# Changes to an antibody Fv against a Rotaria DUF4476 protein

The target was the DUF4476 domain-containing protein from Rotaria.

Target sequence: MNSSMFDYLVRTVKKNNCPIYQMETIQVAIGAAGQVSGSQVAQLLKSVSTDDDKLELAKMAYGYAVDPASYATIVGETFSSSYTKAVLNAYIQRHW

Starting Fv, numbered sequentially along each chain: VH: QVQLVESGGGVVQPGGSLRLSCAASGFTFSSSAMHWVRQVPGKGLEWVAIIWEDESQKYYADSVQGRFTISRDNSKKTLFLRMNSLRAEDTAVYYCAKQIDNNRAIEYWGQGTLVTVSS VL: DIQMTQSPSTLSASVGDRVTITCRASQGVKLFLAWYQQKPGKAPKLLIYKASTLQSGVPSRFSGSGSGTEFTLTITSLQPEDFATYYCQQESKGYTFGQGTKVEIK

Co-folded model of the target and the binder:
Amino acid sequence: MNSSMFDYLVRTVKKNNCPIYQMETIQVAIGAAGQVSGSQVAQLLKSVSTDDDKLELAKMAYGYAVDPASYATIVGETFSSSYTKAVLNAYIQRHW
Amino acid sequence: QVQLVESGGGVVQPGGSLRLSCAASGFTFSSSAMHWVRQVPGKGLEWVAIIWEDESQKYYADSVQGRFTISRDNSKKTLFLRMNSLRAEDTAVYYCAKQIDNNRAIEYWGQGTLVTVSS
Amino acid sequence: DIQMTQSPSTLSASVGDRVTITCRASQGVKLFLAWYQQKPGKAPKLLIYKASTLQSGVPSRFSGSGSGTEFTLTITSLQPEDFATYYCQQESKGYTFGQGTKVEIK
């Protein structure tokens, strides 16, 4: 995702803490950009409150990730639970 | 200048085994995903296997699953392909290839090593 | 598996011509599409990745376009050194090459 689009998205997601709005806005923006990095996903997930919502976004965004090998480590650091990190790792192994 | 040099190709009988090596230089080997890609002489390209930067994440084409093993030694900057239970259809030039560090595409290729499976 | 189909299989063109090669995916591959050039007896060389991003050192007469299932490689002014076989490859789910397009110089 280019830096201008990414900066706008980060600001937009920070301004509204509604989970449905955040989830839809992030998913639409990633789809429109066509590619995203693990570090960009990790920064977006900082505005998302629950591990369940973070995991849903992380799984969707992985299909657009340009850095698949480092993705789980970078994005997994945003989770509160080691269980959620393990679930993401298992997902990536099936969808590499 | 990135350089990839394959070795270990040769002639082997069906059911035989070979191990290919690829010596890498000119980049940080431990930061790059590495591939094997093969090509039957005069034919198209066929992807064979990938190993991610760490040594634990390995994936294979269905045609070689269970018979081939990709591995790497990051301290020696070397990629390997162990080929077991070789078949006539495995006859090809085998290329070692480096993935772009922040993209999924393959950017640099070696010159290849020929494997011939023949009675 | 995602199948990649190139067209045409072979084309003949003159120096200076505009050449277009098409690649179709059996499923959407987003922007995860690369183009390679291969000359006889040589390893493939990356031309374009991310559907439209030109690799460093590749002449600007090469360009790529498309997304999802349909992609195009264009050479805007064919040169004698562009005689080669061109492959597309998807990297969205696994790795799959097209069957290749041989470009012959008249």

Every structure and binding effect described here was computed rather than measured.

## 1. VL Phe32His + VL Gly94Ser

VL Phe32His + VL Gly94Ser: predicted binding deteriorated sharply versus the starting design. In CDR-L1, Phe32 had rested against target Tyr64, while Gly94 in CDR-L3 had only grazed target Trp96. The variant could not be placed reliably on the target, and neither change could be blamed alone.

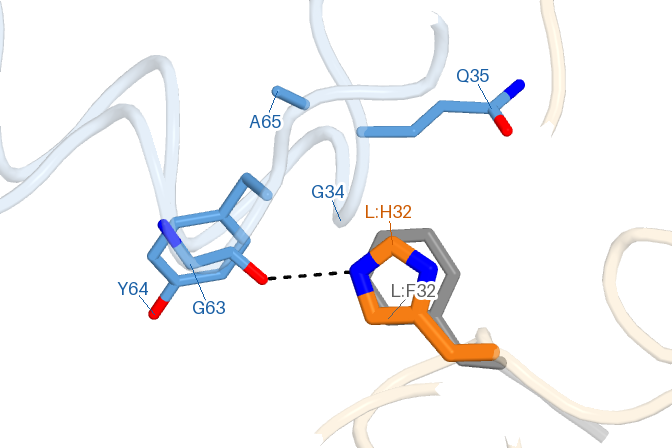
VL Phe32His, with the old side chain in gray, the new one in orange, and target residues including Gly63, Tyr64 and Ala65 in blue. Throughout, dashed lines are the polar contacts of just the one model drawn; the description keeps to bonds found in a majority of the models.

## 2. VH Trp52Tyr

The predicted binding verdict on VH Trp52Tyr: worsened. This CDR-H2 tryptophan had lain against Pro68 and Ala69 in a target helix, and tyrosine yielded no dependable binding arrangement. The broader indole ring probably covered that nonpolar patch better.

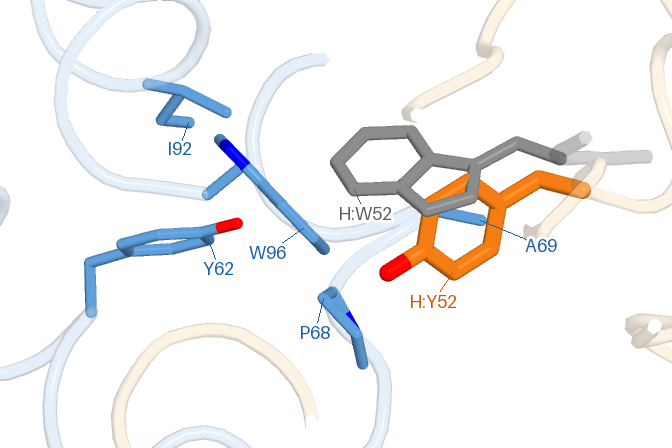
VH Trp52Tyr beside target Pro68, Ala69, Ile92 and Trp96.

## 3. VH Tyr59Trp + VL Tyr95Arg

With VH Tyr59Trp + VL Tyr95Arg introduced, predicted affinity held steady. Both tyrosines had pressed on target Trp96. VH Trp59 kept that contact, leaned on target Gln93 and hydrogen-bonded to its backbone, whereas VL Arg95 hardly reached Trp96. Elsewhere, VH Asn102 met target Asp67. Gains and losses may have cancelled, and the pair was not kept.

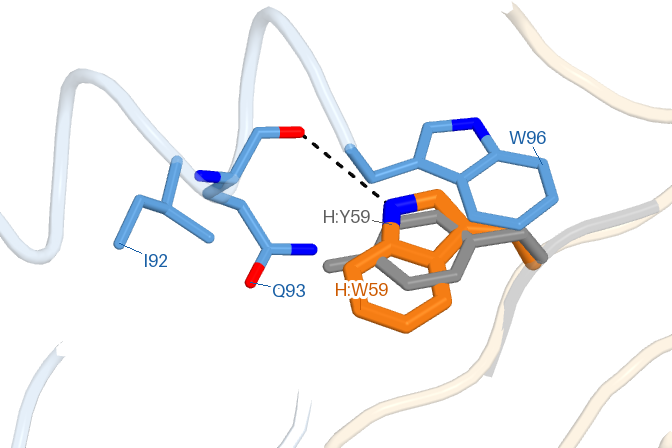
VH Tyr59Trp beside target Ile92, Gln93 and Trp96.

## 4. VH Tyr59His + VL Phe32Leu

According to the structural model, VH Tyr59His + VL Phe32Leu greatly decreased binding. The original rings had met target Trp96 and Tyr64, respectively, and the variant had no trustworthy placement. Shrinking both side chains may have removed too much nonpolar surface.

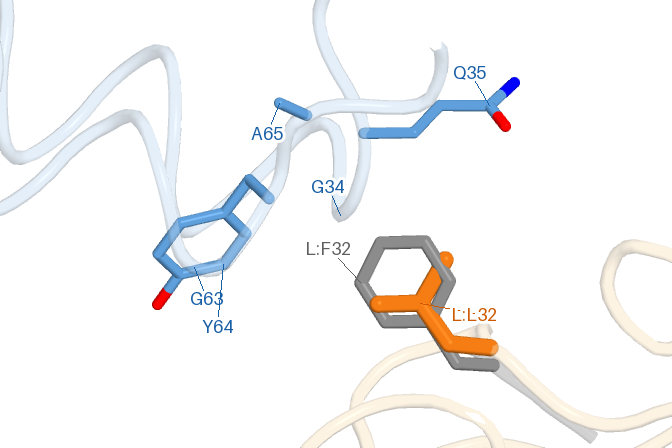
VL Phe32Leu beside target Gly63, Tyr64 and Ala65.

## 5. VH Glu53Gln + VH Asn103Gly

With VH Glu53Gln + VH Asn103Gly, the binder was predicted to grip the target better. VH Glu53 had skimmed target Ala69, and glutamine skimmed Ser70 as well. In CDR-H3, Gly103 preserved the main-chain hydrogen bond to the backbone of target Val66, which needs no side chain. Such similar contacts did not explain the gain. Both changes entered the running best.

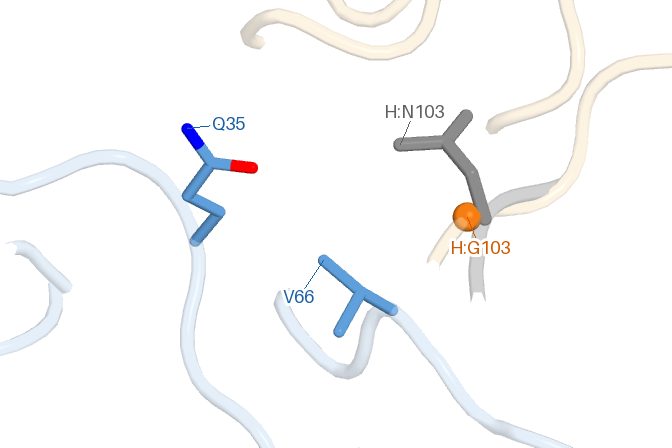
VH Asn103Gly beside target Gln35 and Val66.

## 6. VH Arg104Leu + VL Phe32Tyr

VH Arg104Leu + VL Phe32Tyr: computed binding deteriorated steeply versus the running best. VH Arg104 had hydrogen-bonded to the backbone of target Tyr62 and Ala65 and rested on Pro68, while VL Phe32 had met Tyr64 and Ala65. No reliable complex emerged. A leucine side chain cannot donate those hydrogen bonds, a plausible cause, although the added tyrosine hydroxyl could also have interfered.

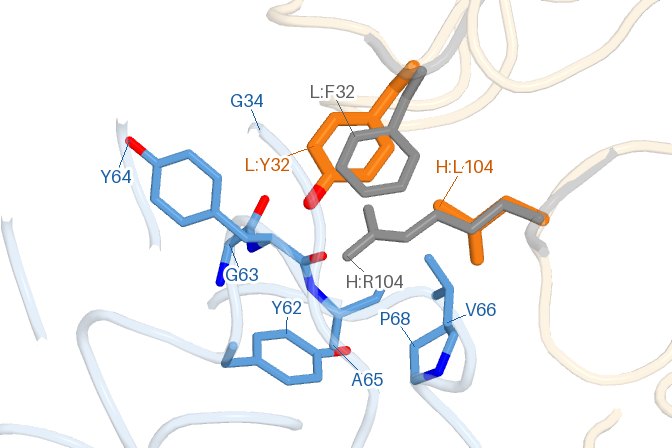
VH Arg104Leu + VL Phe32Tyr laid onto the earlier design's pose, with target Tyr62, Tyr64, Ala65 and Pro68.

## 7. VH Asn102Asp

The predicted binding verdict on VH Asn102Asp: improved. This CDR-H3 residue only brushed target Val66 before and after, so contacts offered no explanation. The side chains are similar in shape, which suggested an effect of the negative charge, perhaps on loop conformation. Asp102 was carried forward.

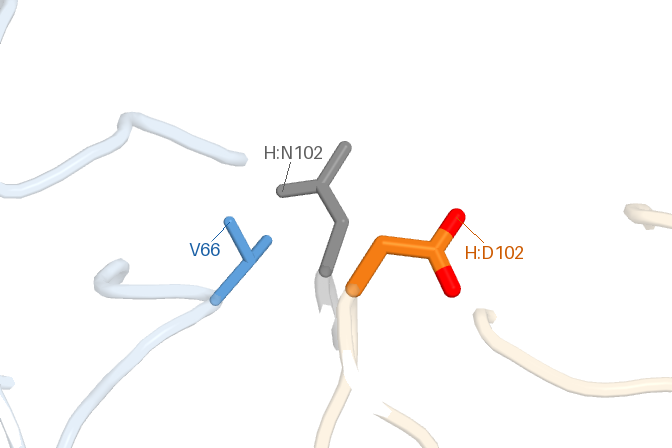
VH Asn102Asp beside target Val66.

## 8. VH Tyr59Pro + VL Phe32Trp

With VH Tyr59Pro + VL Phe32Trp introduced, modelled affinity rose. VH Pro59 stayed against target Trp96 but gave up the tyrosine's contact with Gln93. Where VL Phe32 had met target Tyr64, tryptophan spread across Tyr64, Ala65 and Val66 and hydrogen-bonded to the Gly63 backbone. Its larger ring and NH donor seemed suited to this stretch, though the changes were not tested separately. Both joined the running best.

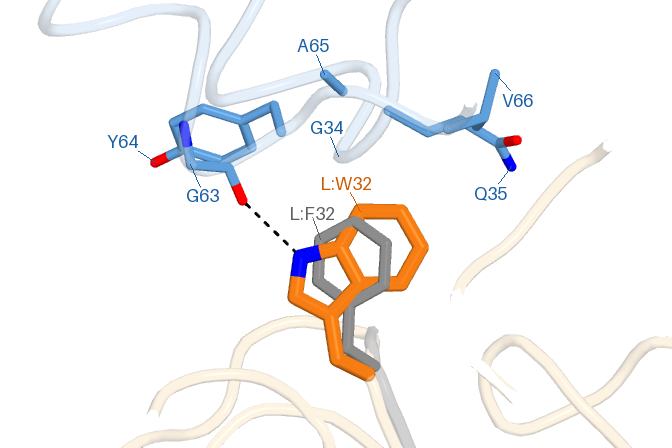
VL Phe32Trp beside target Gly63, Tyr64, Ala65 and Val66.

## 9. VH Asp101Asn + VL Lys50Gln

According to the structural model, VH Asp101Asn + VL Lys50Gln decreased binding. In CDR-L2, Lys50 had both hydrogen-bonded to target Gln35 and lain against it; glutamine kept only the bond. VH Asp101 had grazed target Val66 and Asp67, and asparagine grazed only Val66. The lost packing was a possible cause, but this pair could not settle it.

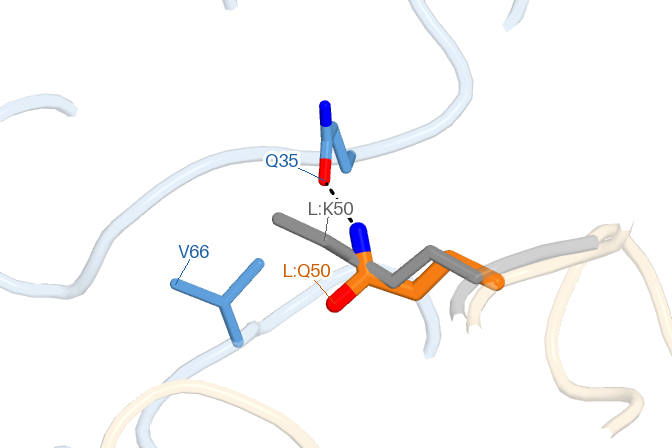
VL Lys50Gln beside target Gln35 and Val66.

## 10. VL Lys50Gln + VL Glu91Ser

With VL Lys50Gln + VL Glu91Ser, the binder's predicted grip weakened. VL Gln50 again bonded to target Gln35 without resting on it, and VL position 91 had no lasting target contact in either form. VH Gln53 gained packing on target Ala69 and a hydrogen bond to Ser70, apparently too little to compensate.

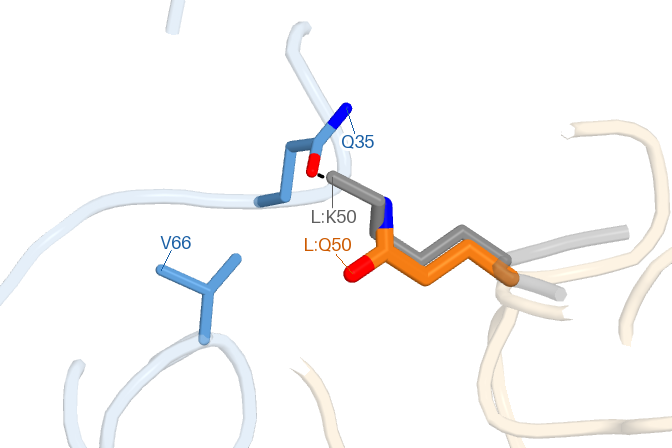
VL Lys50Gln with target Gln35 and Val66 nearby.

## 11. VH Asp101Asn

VH Asp101Asn: predicted binding held steady versus the running best. The faint contact with target Asp67 disappeared and that with Val66 remained. The charge here seemed dispensable, which pointed to VL Lys50Gln as the liability in variant 9. The change was not kept.

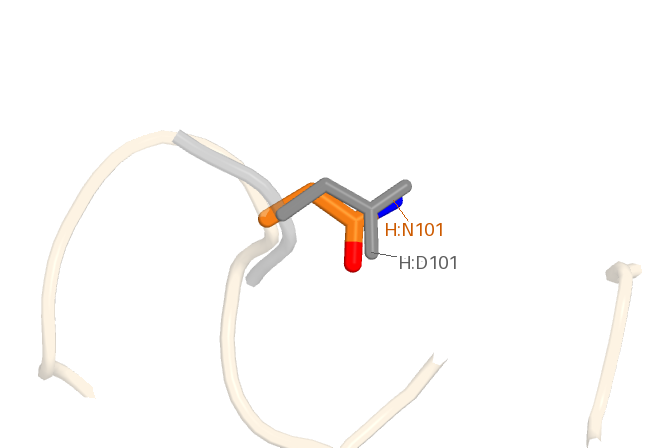
VH Asp101Asn, with no target residue close enough to be drawn.

## 12. VL Leu31Gly

The predicted binding verdict on VL Leu31Gly: much worse. This CDR-L1 leucine had covered Gly34 in a target loop, and its replacement made no lasting contact. A target glycine leaves backbone open for a side chain to lie on, and losing that cover, perhaps along with some CDR rigidity, probably caused the drop.

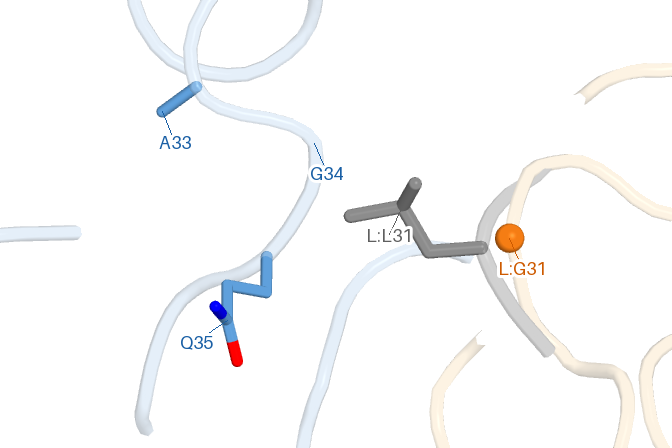
VL Leu31Gly beside target Ala33, Gly34 and Gln35.

## 13. VH Pro59Leu + VL Tyr95Phe

With VH Pro59Leu + VL Tyr95Phe introduced, computed affinity fell sharply. Both positions still met target Trp96, but framework residue VH Trp47 lost its contact there, and VH Trp52 came away from target Pro68 and Ile92. Replacing the rigid proline or removing the hydroxyl may have shifted these neighbours.

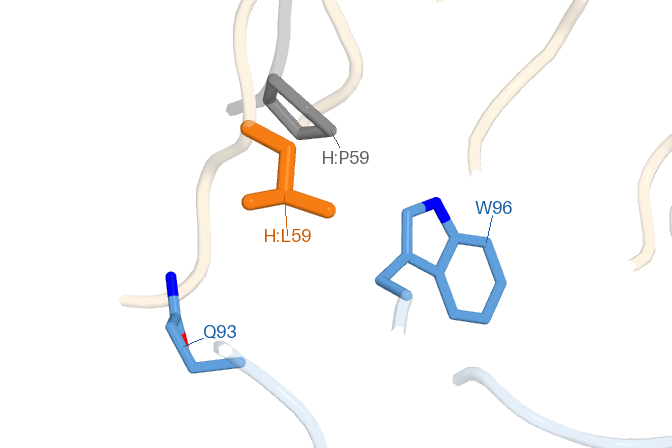
VH Pro59Leu beside target Gln93 and Trp96.

## 14. VL Glu91Ser

According to the structural model, VL Glu91Ser left binding essentially unaffected. Neither side chain at this CDR-L3 position engaged the target consistently. That again suggested VL Lys50Gln as the cause of the loss in variant 10. The running best retained Glu91.

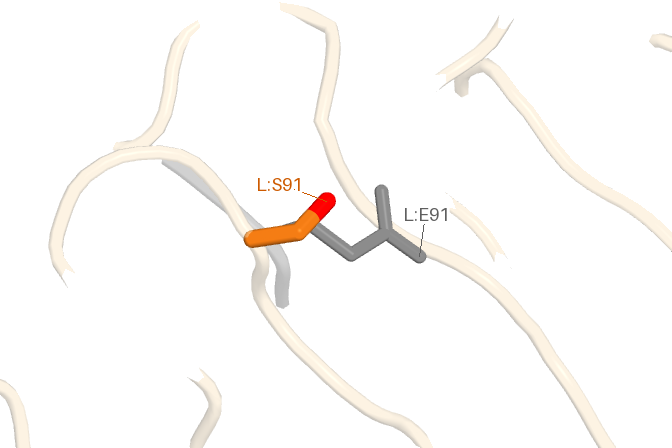
VL Glu91Ser, with no target residue near enough to appear.

## 15. VH Ile50Phe + VL Lys50Asn

With VH Ile50Phe + VL Lys50Asn, the binder was expected to grip less well. VH Phe50 met target Trp96 as isoleucine had, but VH Trp52 lost its contact there, possibly through crowding. VL Asn50 kept the hydrogen bond to target Gln35 without lysine's packing. Either change could have contributed.

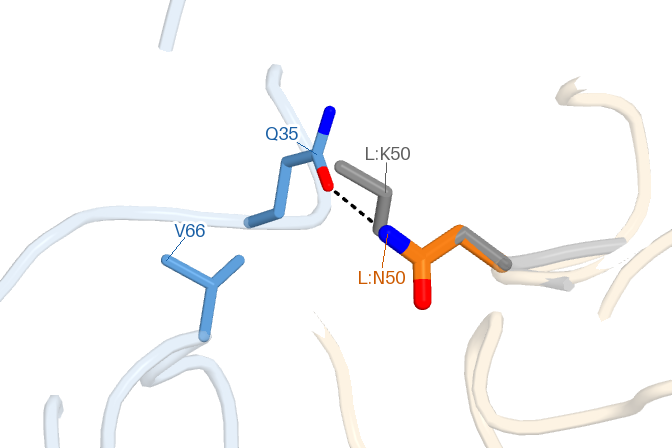
VL Lys50Asn beside target Gln35 and Val66.

## 16. VL Trp32Arg

VL Trp32Arg: modelled binding deteriorated severely versus the running best. Tryptophan had bonded to the target Gly63 backbone and covered Tyr64 through Val66, whereas the arginine variant found no convincing placement. Arginine can also donate hydrogen bonds, so the site probably depended on a broad, uncharged ring.

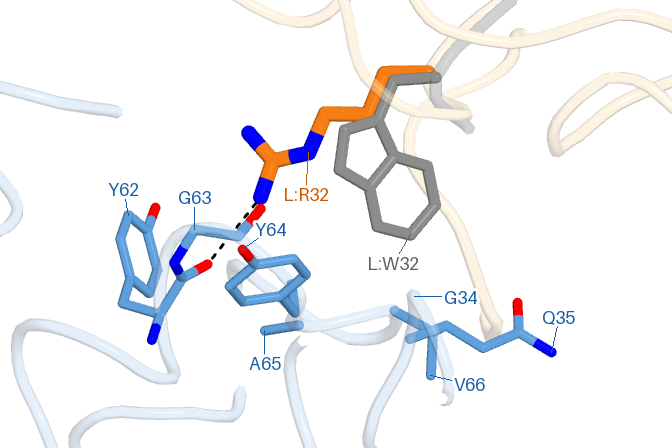
VL Trp32Arg beside target Gly63, Tyr64, Ala65 and Val66.

## 17. VH Trp52Phe + VH Gly103Tyr

The predicted binding verdict on VH Trp52Phe + VH Gly103Tyr: greatly worsened. VH Phe52 retained target Pro68 and Ala69 but no longer reached Ile92 or Trp96. VH Tyr103 traded the backbone hydrogen bond with target Val66 for packing, and VL Leu31 left target Gly34. New hydrogen bonds from VH Gln53, Asp54 and Gln57 to target Ser70, Thr73 and the Asn89 backbone, respectively, suggested a shifted fit that did not repay the losses.

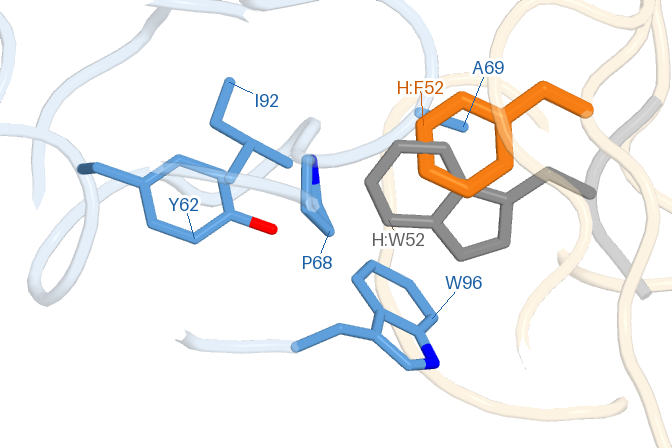
VH Trp52Phe beside target Pro68, Ala69, Ile92 and Trp96.

## 18. VH Trp52Phe + VH Pro59Ala

With VH Trp52Phe + VH Pro59Ala introduced, predicted affinity fell steeply. This time VH Phe52 kept target Ala69 and Ile92 but lost Pro68 and Trp96, while VH Ala59 still met Trp96. VH Gln53 settled against target Ala69, and the VH Lys58 backbone bonded to target Gln93 as VH Gln57 lost its packing there. Phenylalanine seemed too small to span the patch, though losing proline may also have mattered.

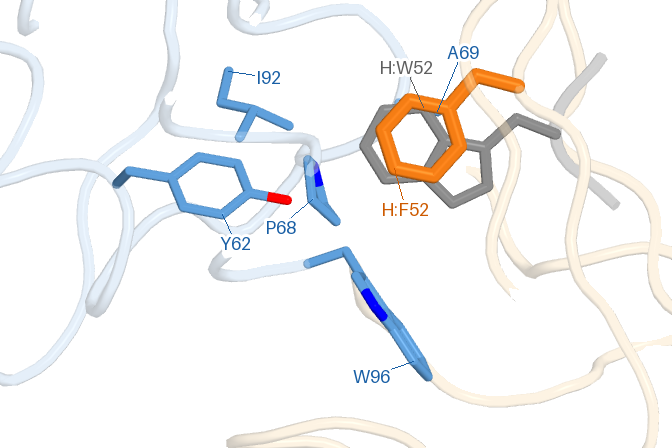
VH Trp52Phe with target Tyr62, Pro68, Ala69, Ile92 and Trp96.

## The final design

The overall best was variant 8, predicted to bind far better than the start and with a confidently modelled interface. It carried VH Glu53Gln + VH Tyr59Pro + VH Asn102Asp + VH Asn103Gly + VL Phe32Trp.

Final sequence: VH: QVQLVESGGGVVQPGGSLRLSCAASGFTFSSSAMHWVRQVPGKGLEWVAIIWQDESQKPYADSVQGRFTISRDNSKKTLFLRMNSLRAEDTAVYYCAKQIDDGRAIEYWGQGTLVTVSS VL: DIQMTQSPSTLSASVGDRVTITCRASQGVKLWLAWYQQKPGKAPKLLIYKASTLQSGVPSRFSGSGSGTEFTLTITSLQPEDFATYYCQQESKGYTFGQGTKVEIK

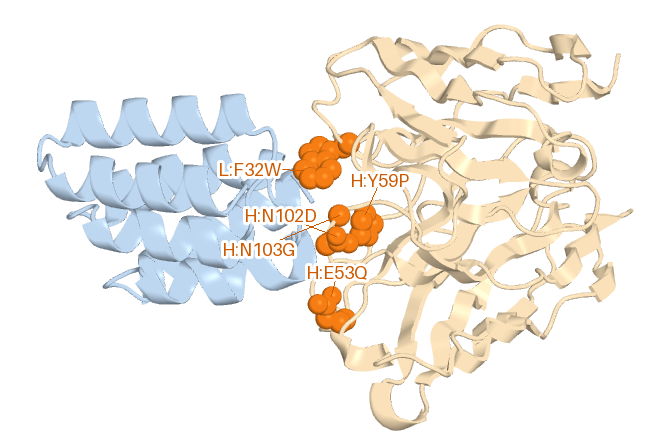
The whole final complex, with the target in pale blue, the binder in pale orange and side chains that differ from the start as orange spheres.

## What the predictions favored

Along target Tyr62 to Val66, the predictions favored hydrogen bonds to the backbone combined with broad packing. Tryptophan at VL 32 and arginine at VH 104 supplied both, and glycine at VH 103 bonded through its main chain. Nearby, aspartate was preferred to asparagine at VH 102 despite little direct contact.

Around target Trp96, they favored a nonpolar cluster of VH Trp47, Ile50, Trp52 and Pro59 with VL Tyr95, flanked by VH Gln57. VH 52 appeared to need tryptophan's width to reach from target Pro68 and Ala69 to Ile92 and Trp96. At target Gly34 and Gln35, they favored leucine's nonpolar bulk at VL 31 and lysine at VL 50, long enough to pack as well as bond.

The clearest changes to avoid were tyrosine at VH 52, glycine at VL 31 and arginine at VL 32, each predicted to be harmful alone. Shorter amides at VL 50, smaller residues at VL 32, phenylalanine at VH 52, and replacements of VH Pro59, Gly103 or Arg104 also fared poorly, though only tested in pairs. Extra peripheral hydrogen bonds did not rescue variants that lost these central contacts.